Engineer: The target is a DUF3006 domain-containing protein from Psychrobacillus vulpis, or possibly one domain of it: MRKERSLVKWSKYTIDQFDKEIAVLLKYPEETEKLLLPRSQFNDTFQEGDIVHICKQNETYEIRQLKEETQHQKEKIQNLIEELKKNGGARHL

The starting design is a 65-residue minibinder: MSIVEIFLEAIKKNGPSQLRKAILEYLIEQPGEMSPEDKELFINYMLKYSYSRKRAKELFKKYLQ

Predicted complex (target, then binder):
Amino acid sequence: MRKERSLVKWSKYTIDQFDKEIAVLLKYPEETEKLLLPRSQFNDTFQEGDIVHICKQNETYEIRQLKEETQHQKEKIQNLIEELKKNGGARHL
Amino acid sequence: MSIVEIFLEAIKKNGPSQLRKAILEYLIEQPGEMSPEDKELFINYMLKYSYSRKRAKELFKKYLQ
Repeated sequence: MRKERSLVKWSKYTIDQFDKEIAVLLKYPEETEKLLLPRSQFNDTFQEGDIVHICKQNETYEIRQLKEETQHQKEKIQNLIEELKKNGGARHL
Repeated sequence: MSIVEIFLEAIKKNGPSQLRKAILEYLIEQPGEMSPEDKELFINYMLKYSYSRKRAKELFKKYLQ
């Protein structure tokens, strides 16, 4: 393995949706780039919204769940939704 | 400021696709009506983030019945 520069690049993606036999992923955090992978690359433990690390080597993808980052993102989102529900549903006089 | 504008402003601050989806779910479950401008803004937002205009209108229509 050569070490002159990183030859193995892991990139973070959010699983955006499972659409039939395709998994649609968005490059984290900007989500301006799509990656389409076969749905079969993901077992039943993967869910929409998961943050994953993906490495392409040759024609093979290695996918790792980033459970701590996924949980932190879920908590941030839940907190924002709760704030918006209070503000959007708040009685005003 | 409409509820749609409040939620879209929140998206611009934090922007992940899952926040956008959570906001859409909340807006779809809202009782009441959206103004025509808010409906169009909602649909345009869906199209920007990979939803088709047809699919966005179908989701929105569910809550106009």

How does it sit on the target?

Analyst: The prediction cannot place it with any confidence. Every structure and every verdict on binding here is computed, not measured.

Engineer: What do the binder mutations P16S, Q18M and K21I do?

Analyst: They score above the start, and this design becomes the incumbent, the best so far, on which the next step builds. It now has a defined pose. In helix 2, M18 packs against target I51, Q73, K74 and I77, and I21 rests on target E48. The loop residue S16 only grazes target E31. Replacing polar side chains with hydrophobic ones plausibly gives helix 2 a docking face, though the credit can't be divided.

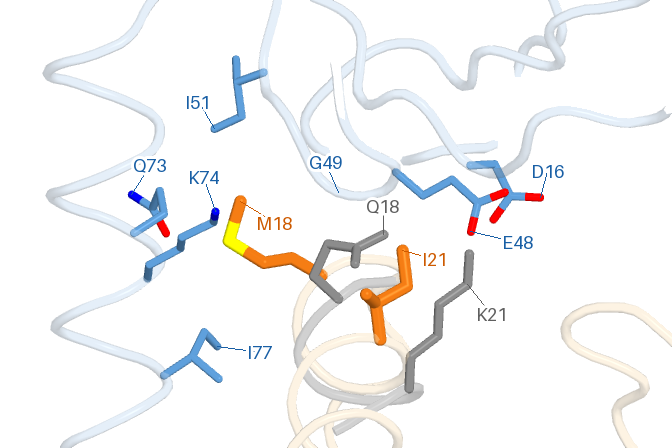
Q18M and K21I, with old side chains in gray, new ones in orange and target residues, including E48, I51, K74 and I77, in blue. Dashes in these pictures mark polar contacts in a single prediction; only those that persist from model to model count as bonds in the text.

Engineer: What about M1Q and A22I?

Analyst: Predicted affinity is higher, so both stay. In helix 2, A22 hardly reaches target I77 and I81, whereas isoleucine packs against both and against target K74. M18 also gains target T70. Q1, at the chain's tip, just brushes target G88, so filling space along the target helix is the likelier explanation.

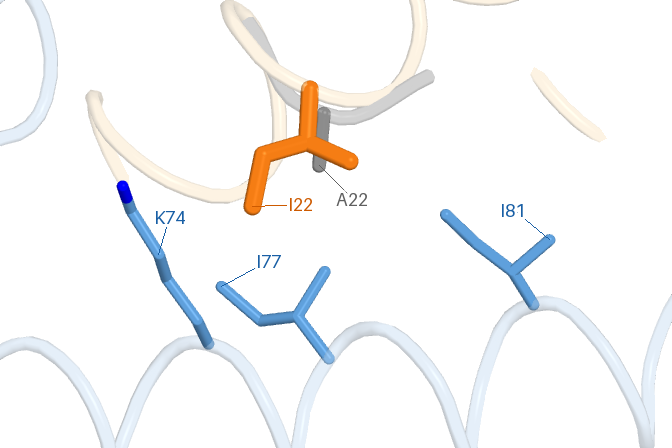
A22I beside target K74, I77 and I81.

Engineer: And F7V, M18W, L19E and R20V together?

Analyst: That step scores far below the incumbent, with no reliable pose. It changes four contact residues: F7 in helix 1, which lies on target I81, L84 and K85; the well-surrounded M18; L19, on target I77; and R20, which forms a salt bridge with target D16. Poor fit, a charge against a hydrophobic surface or the lost charge pairing could each be responsible.

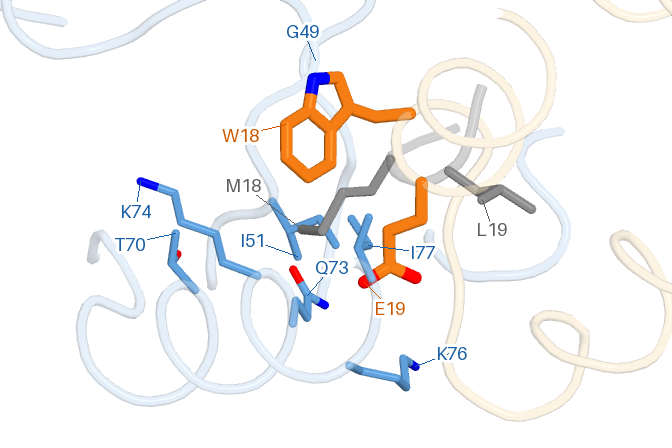
M18W and L19E with nearby target residues, including I51, Q73, K74 and I77.

Engineer: How do L19A, P31A, E40K and I43L fare?

Analyst: They come out ahead in the prediction and are carried forward. A19 still packs against target I77, so a small side chain suffices there. Positions 31, 40 and 43 have no consistent target contact before or after. Elsewhere, R20 gains a hydrogen bond to the backbone of target D16 and Y26 meets target I81, while I3 leaves target K85. Removing proline may steady helix 2, but this step doesn't isolate that.

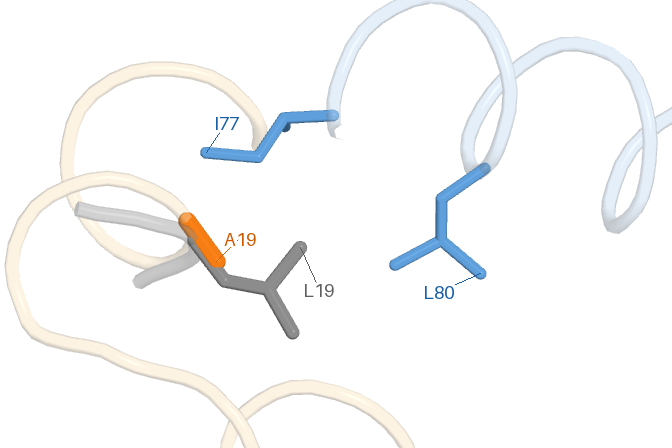
L19A beside target I77 and L80.

Engineer: What happens with I3M and F7K?

Analyst: The pair is predicted to be very harmful, and the binder loses its defined placement. In the incumbent's helix 1, I3 lies against target G88 and F7 covers target I81, L84 and K85. Lysine would bring a charge to that largely hydrophobic patch, close to the target's own lysine, which probably suits it poorly.

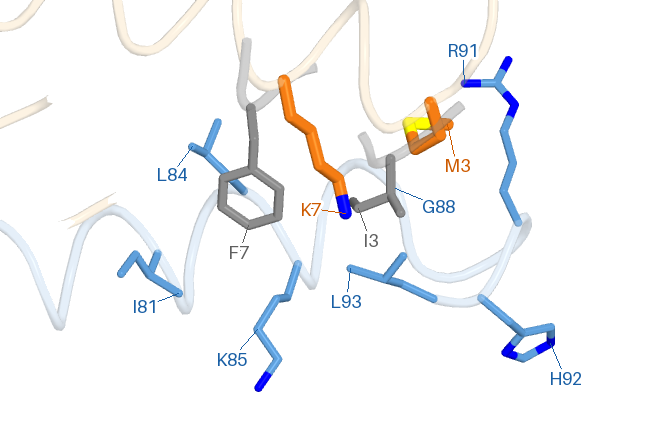
F7K and I3M laid onto the earlier design's pose, near target I81, L84, K85 and G88.

Engineer: And F7Y with S17E?

Analyst: Predicted affinity is much lower, with no dependable pose. The incumbent's S17, in helix 2, hydrogen-bonds to target D16 and has a backbone hydrogen bond with target E31. A longer, negative side chain between those acids could be crowded and repelled. F7Y adds a hydroxyl to the ring on target I81, and this step alone can't separate the two effects.

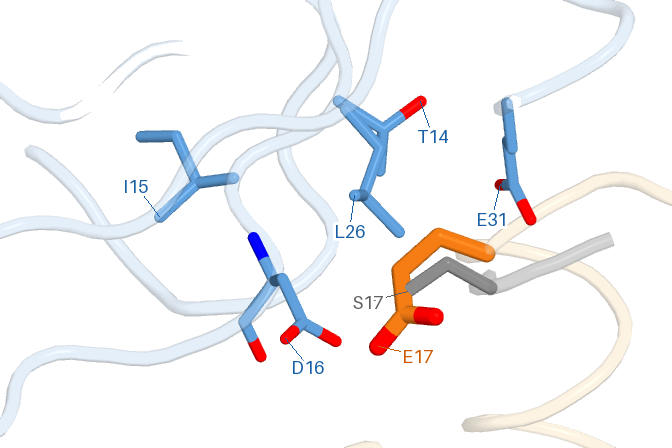
S17E among target T14, I15, D16, L26 and E31.

Engineer: What do I22D and S52H give?

Analyst: They come out far behind in the prediction, and the placement is uncertain. Loop residue S52 has no regular target contact in the incumbent, but I22 sits against target K74 and I77. Aspartate is shorter and costly to shield from water, so I suspect the loss of that hydrophobic packing.

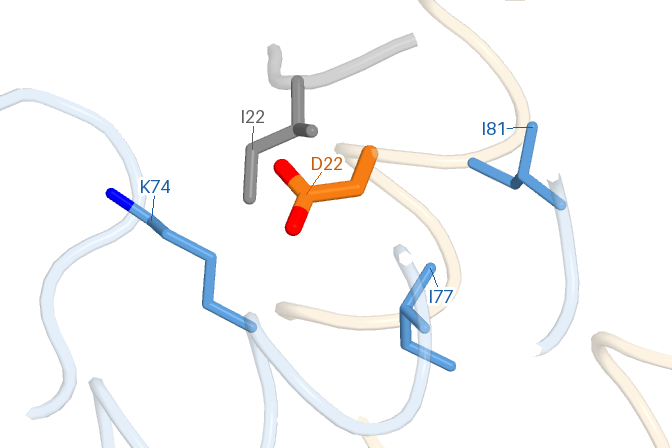
I22D with target K74, I77 and I81.

Engineer: How about Q1R, I3L, I6F and M18L?

Analyst: That design scores below the incumbent. R1 loses Q1's backbone hydrogen bond with target R91, L3 only skims target L84 and G88, and F6 gives up I6's packing on target L84. L18 keeps target Q73, K74 and I77 but trades target I51 and T70 for G49. Methionine's longer, flexible chain may fit better, though the loosened helix 1 could matter as much.

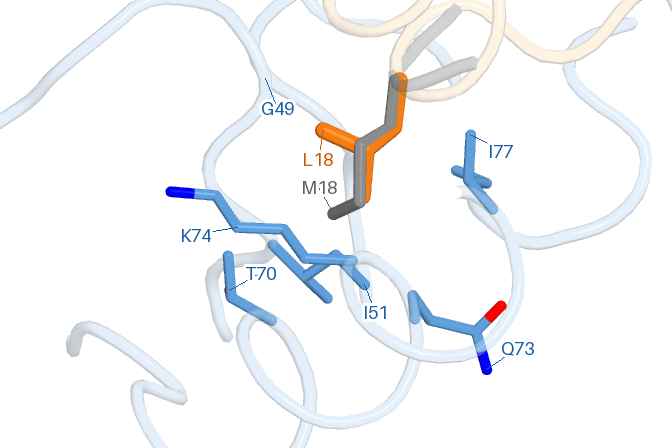
M18L amid target G49, I51, T70, Q73, K74 and I77.

Engineer: What about F7I, S16D and M18R?

Analyst: They are predicted to be strongly harmful, leaving no clear pose. F7I removes the ring from the patch around target L84, S16D puts an acid near target E31, and M18R brings a charge to where methionine meets target I51 and I77. Any of these could contribute.

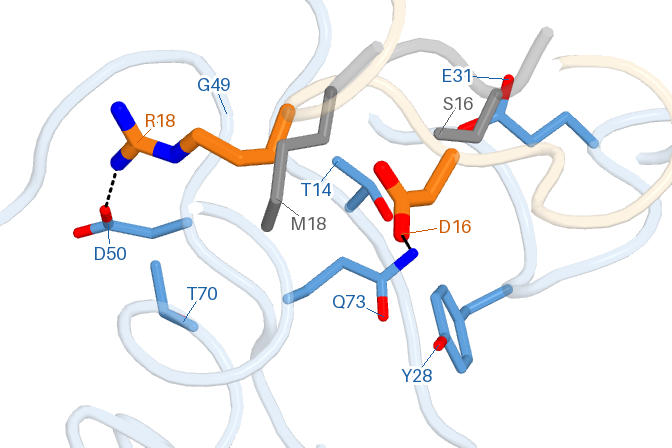
M18R and S16D near target residues including E31, D50, T70 and Q73.

Engineer: And I21A with Q30L?

Analyst: Predicted affinity is lower, so the incumbent stands. Both are in helix 2. A21 still touches target E48, and position 30 has no stable contact either way. R20 loses its hydrogen bond to the backbone of target D16, although S17, M18 and Y26 gain packing. Isoleucine's bulk may help seat the helix, but the contacts give no clean explanation.

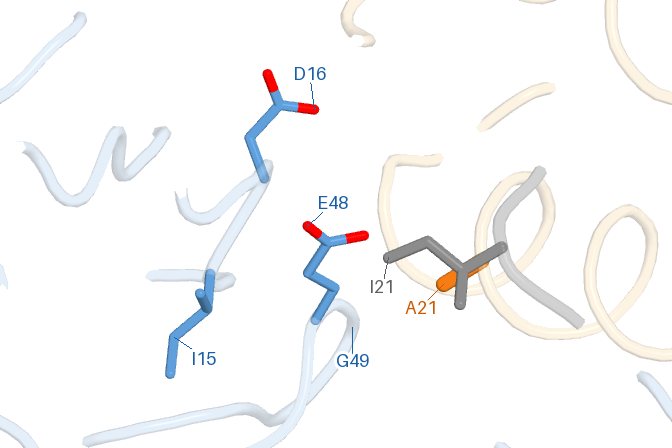
I21A with target I15, D16, E48 and G49.

Engineer: What does pairing I3M with F7Y do?

Analyst: It scores above the incumbent and replaces it. Position 3 moves from target G88 to K85. Y7 keeps target I81 but leaves target L84 and K85, while binder E9 and K13 pick up target L84, and K13 also reaches target L80. Helix 1 seems to settle differently.

The earlier I3M and F7K design differs from this one only at position 7, so the prediction clearly prefers tyrosine to lysine there. S17E also becomes the likelier culprit in its pairing with F7Y.

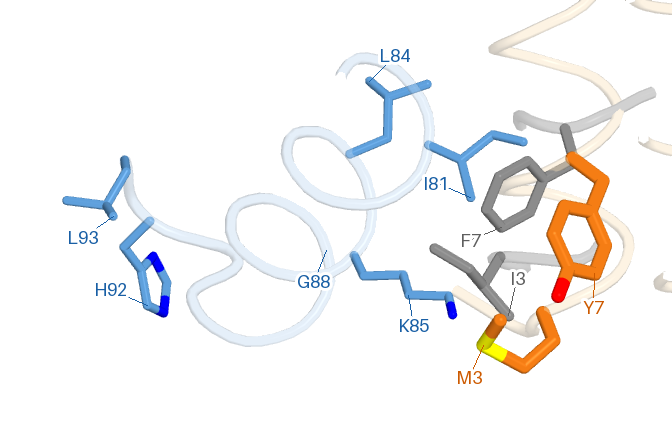
F7Y and I3M near target I81, L84, K85 and G88.

Engineer: How do E29D, M34Y and S50G turn out?

Analyst: They come out behind in the prediction. None of these positions, 29 in helix 2 and the others in loops, holds a target contact before or after. Yet E9 and K13 lose their packing, while Y7 gains target L84 and Y26 gains target K85. Any effect looks indirect, perhaps through a less stable helix or a looser loop.

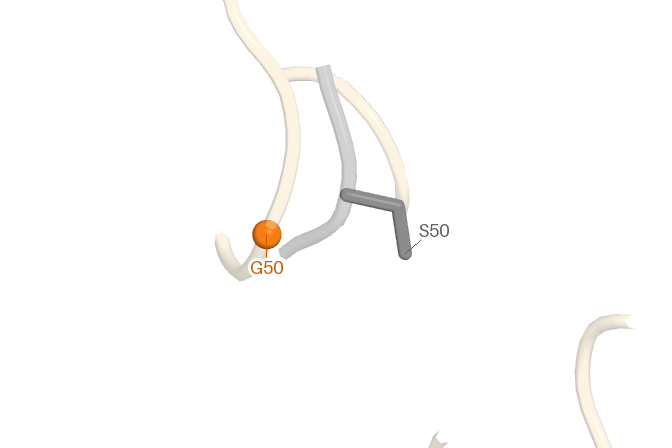
S50G, with no target residue close enough to draw.

Engineer: What about A56L and Y63I?

Analyst: The pair is predicted to be helpful and is kept. Both lie in helix 4, with no lasting target contact in either form. The interface shifts elsewhere: M3 gains target G89 and L93, Y7 exchanges target I81 for L84, and E9 and K13 lose target L84 and L80, respectively. Altered packing within the binder might reposition helix 1, but the contacts don't establish why this helps.

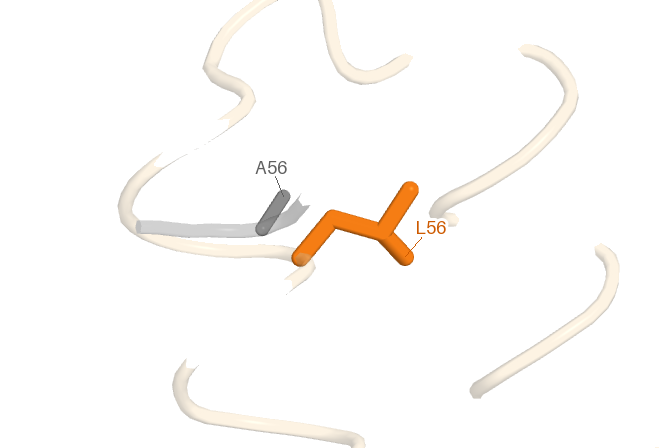
A56L, with no target residue within drawing range.

Engineer: And I6A, Y7H, I22N and R53H?

Analyst: Predicted affinity is far lower, though a pose remains. A6 retains only a light touch on target L84. H7 keeps target L84 but loses G89, and N22 keeps target I77 but loses K74. M3 and Q30 both let go of target L93. Smaller or more polar side chains probably thin the packing. R53H, in helix 4, removes a positive charge near target K20, but any benefit is outweighed.

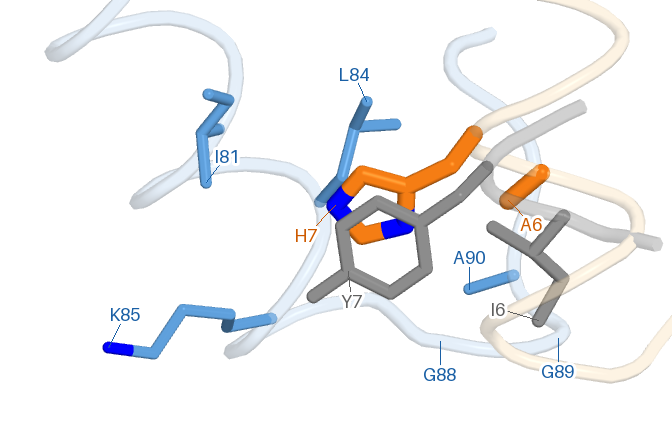
Y7H and I6A near target residues including L84, G88 and G89.

Engineer: What do Y45F and Y49N do?

Analyst: They score far below the incumbent. Neither helix 3 position consistently touches the target, before or after, yet M3 loses target G89 and L93, and Y7 loses target G89. The tyrosines may support the binder's fold; direct contacts don't account for so large a drop.

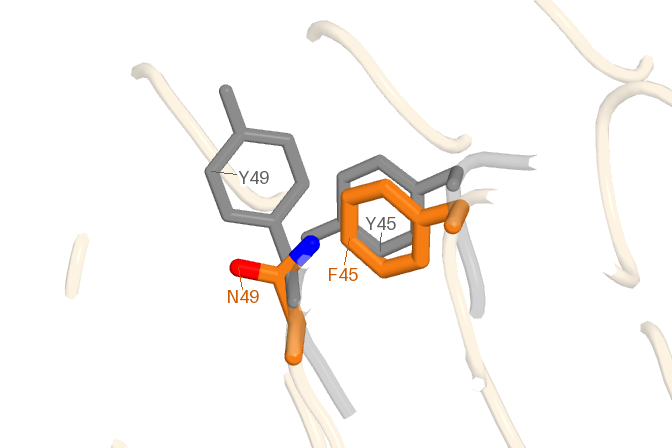
Y45F and Y49N, with no target residue near enough to show.

Engineer: How about Y26A with S50G?

Analyst: That step is predicted to be harmful and is dropped. Y26, in helix 2, lies across target I81 and K85, and alanine reaches neither. Helix 1 also rearranges, with M3 leaving target G89 and L93. Losing the ring is a plausible cause, but the loop mutation S50G appears in another losing design and may share the blame.

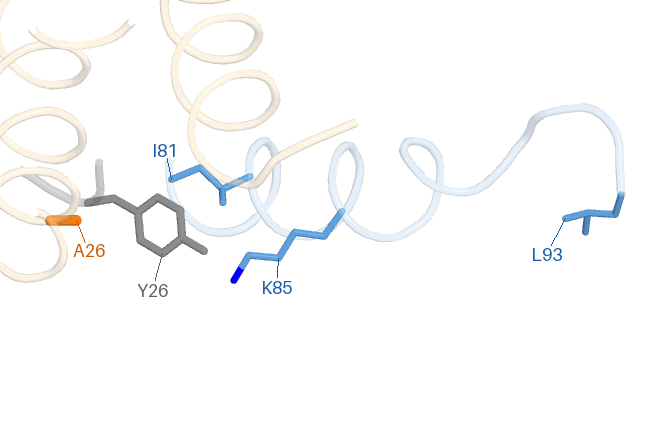
Y26A with target I81, K85 and L93.

Engineer: Which design is best overall?

Analyst: The incumbent formed by adding A56L and Y63I. It also carries M1Q, I3M, F7Y, P16S, Q18M, L19A, K21I, A22I, P31A, E40K and I43L. It scores far above the start and has a confidently predicted interface.

Its sequence is: QSMVEIYLEAIKKNGSSMARIIILEYLIEQAGEMSPEDKKLFLNYMLKYSYSRKRLKELFKKILQ

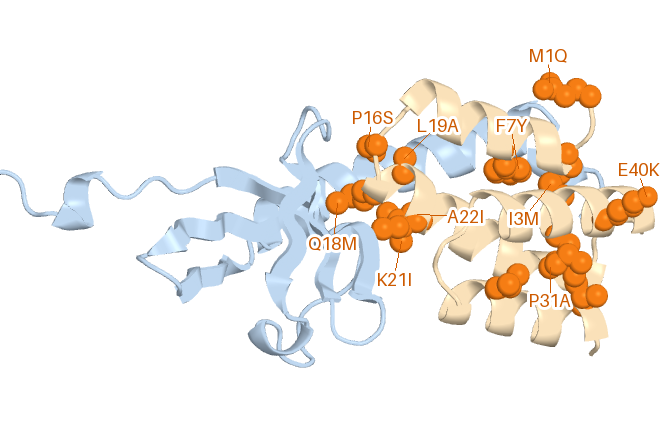
The whole final complex, with the target in pale blue, the binder in pale orange and side chains that differ from the start as orange spheres.

Engineer: So what does this target want from a binder?

Analyst: The predictions favor a hydrophobic face on helix 2, laid along the target helix. That means methionine at 18 reaching target I51 and I77, isoleucine at 22 against target K74 and I77, and I23 and Y26 on target I81. Alanine is enough at 19, and I21 rests on target E48. Helix 1 extends the surface toward target L84, G89 and L93, with methionine at 3 and tyrosine or phenylalanine at 7.

Polar partners complete the modelled interface: S17 and Y51 hydrogen-bond to target D16, while R20 and R55 form salt bridges with target D16 and E48, respectively.

The predictions disfavor lysine at 7. Less certainly, since the mutations come in groups, they argue against acids at 16 and 17, charges at 18 and 19, polar residues at 22, and trimming 21 or 26 to alanine. They also favor keeping Y45, Y49 and S50, even though these have no steady hold on the target.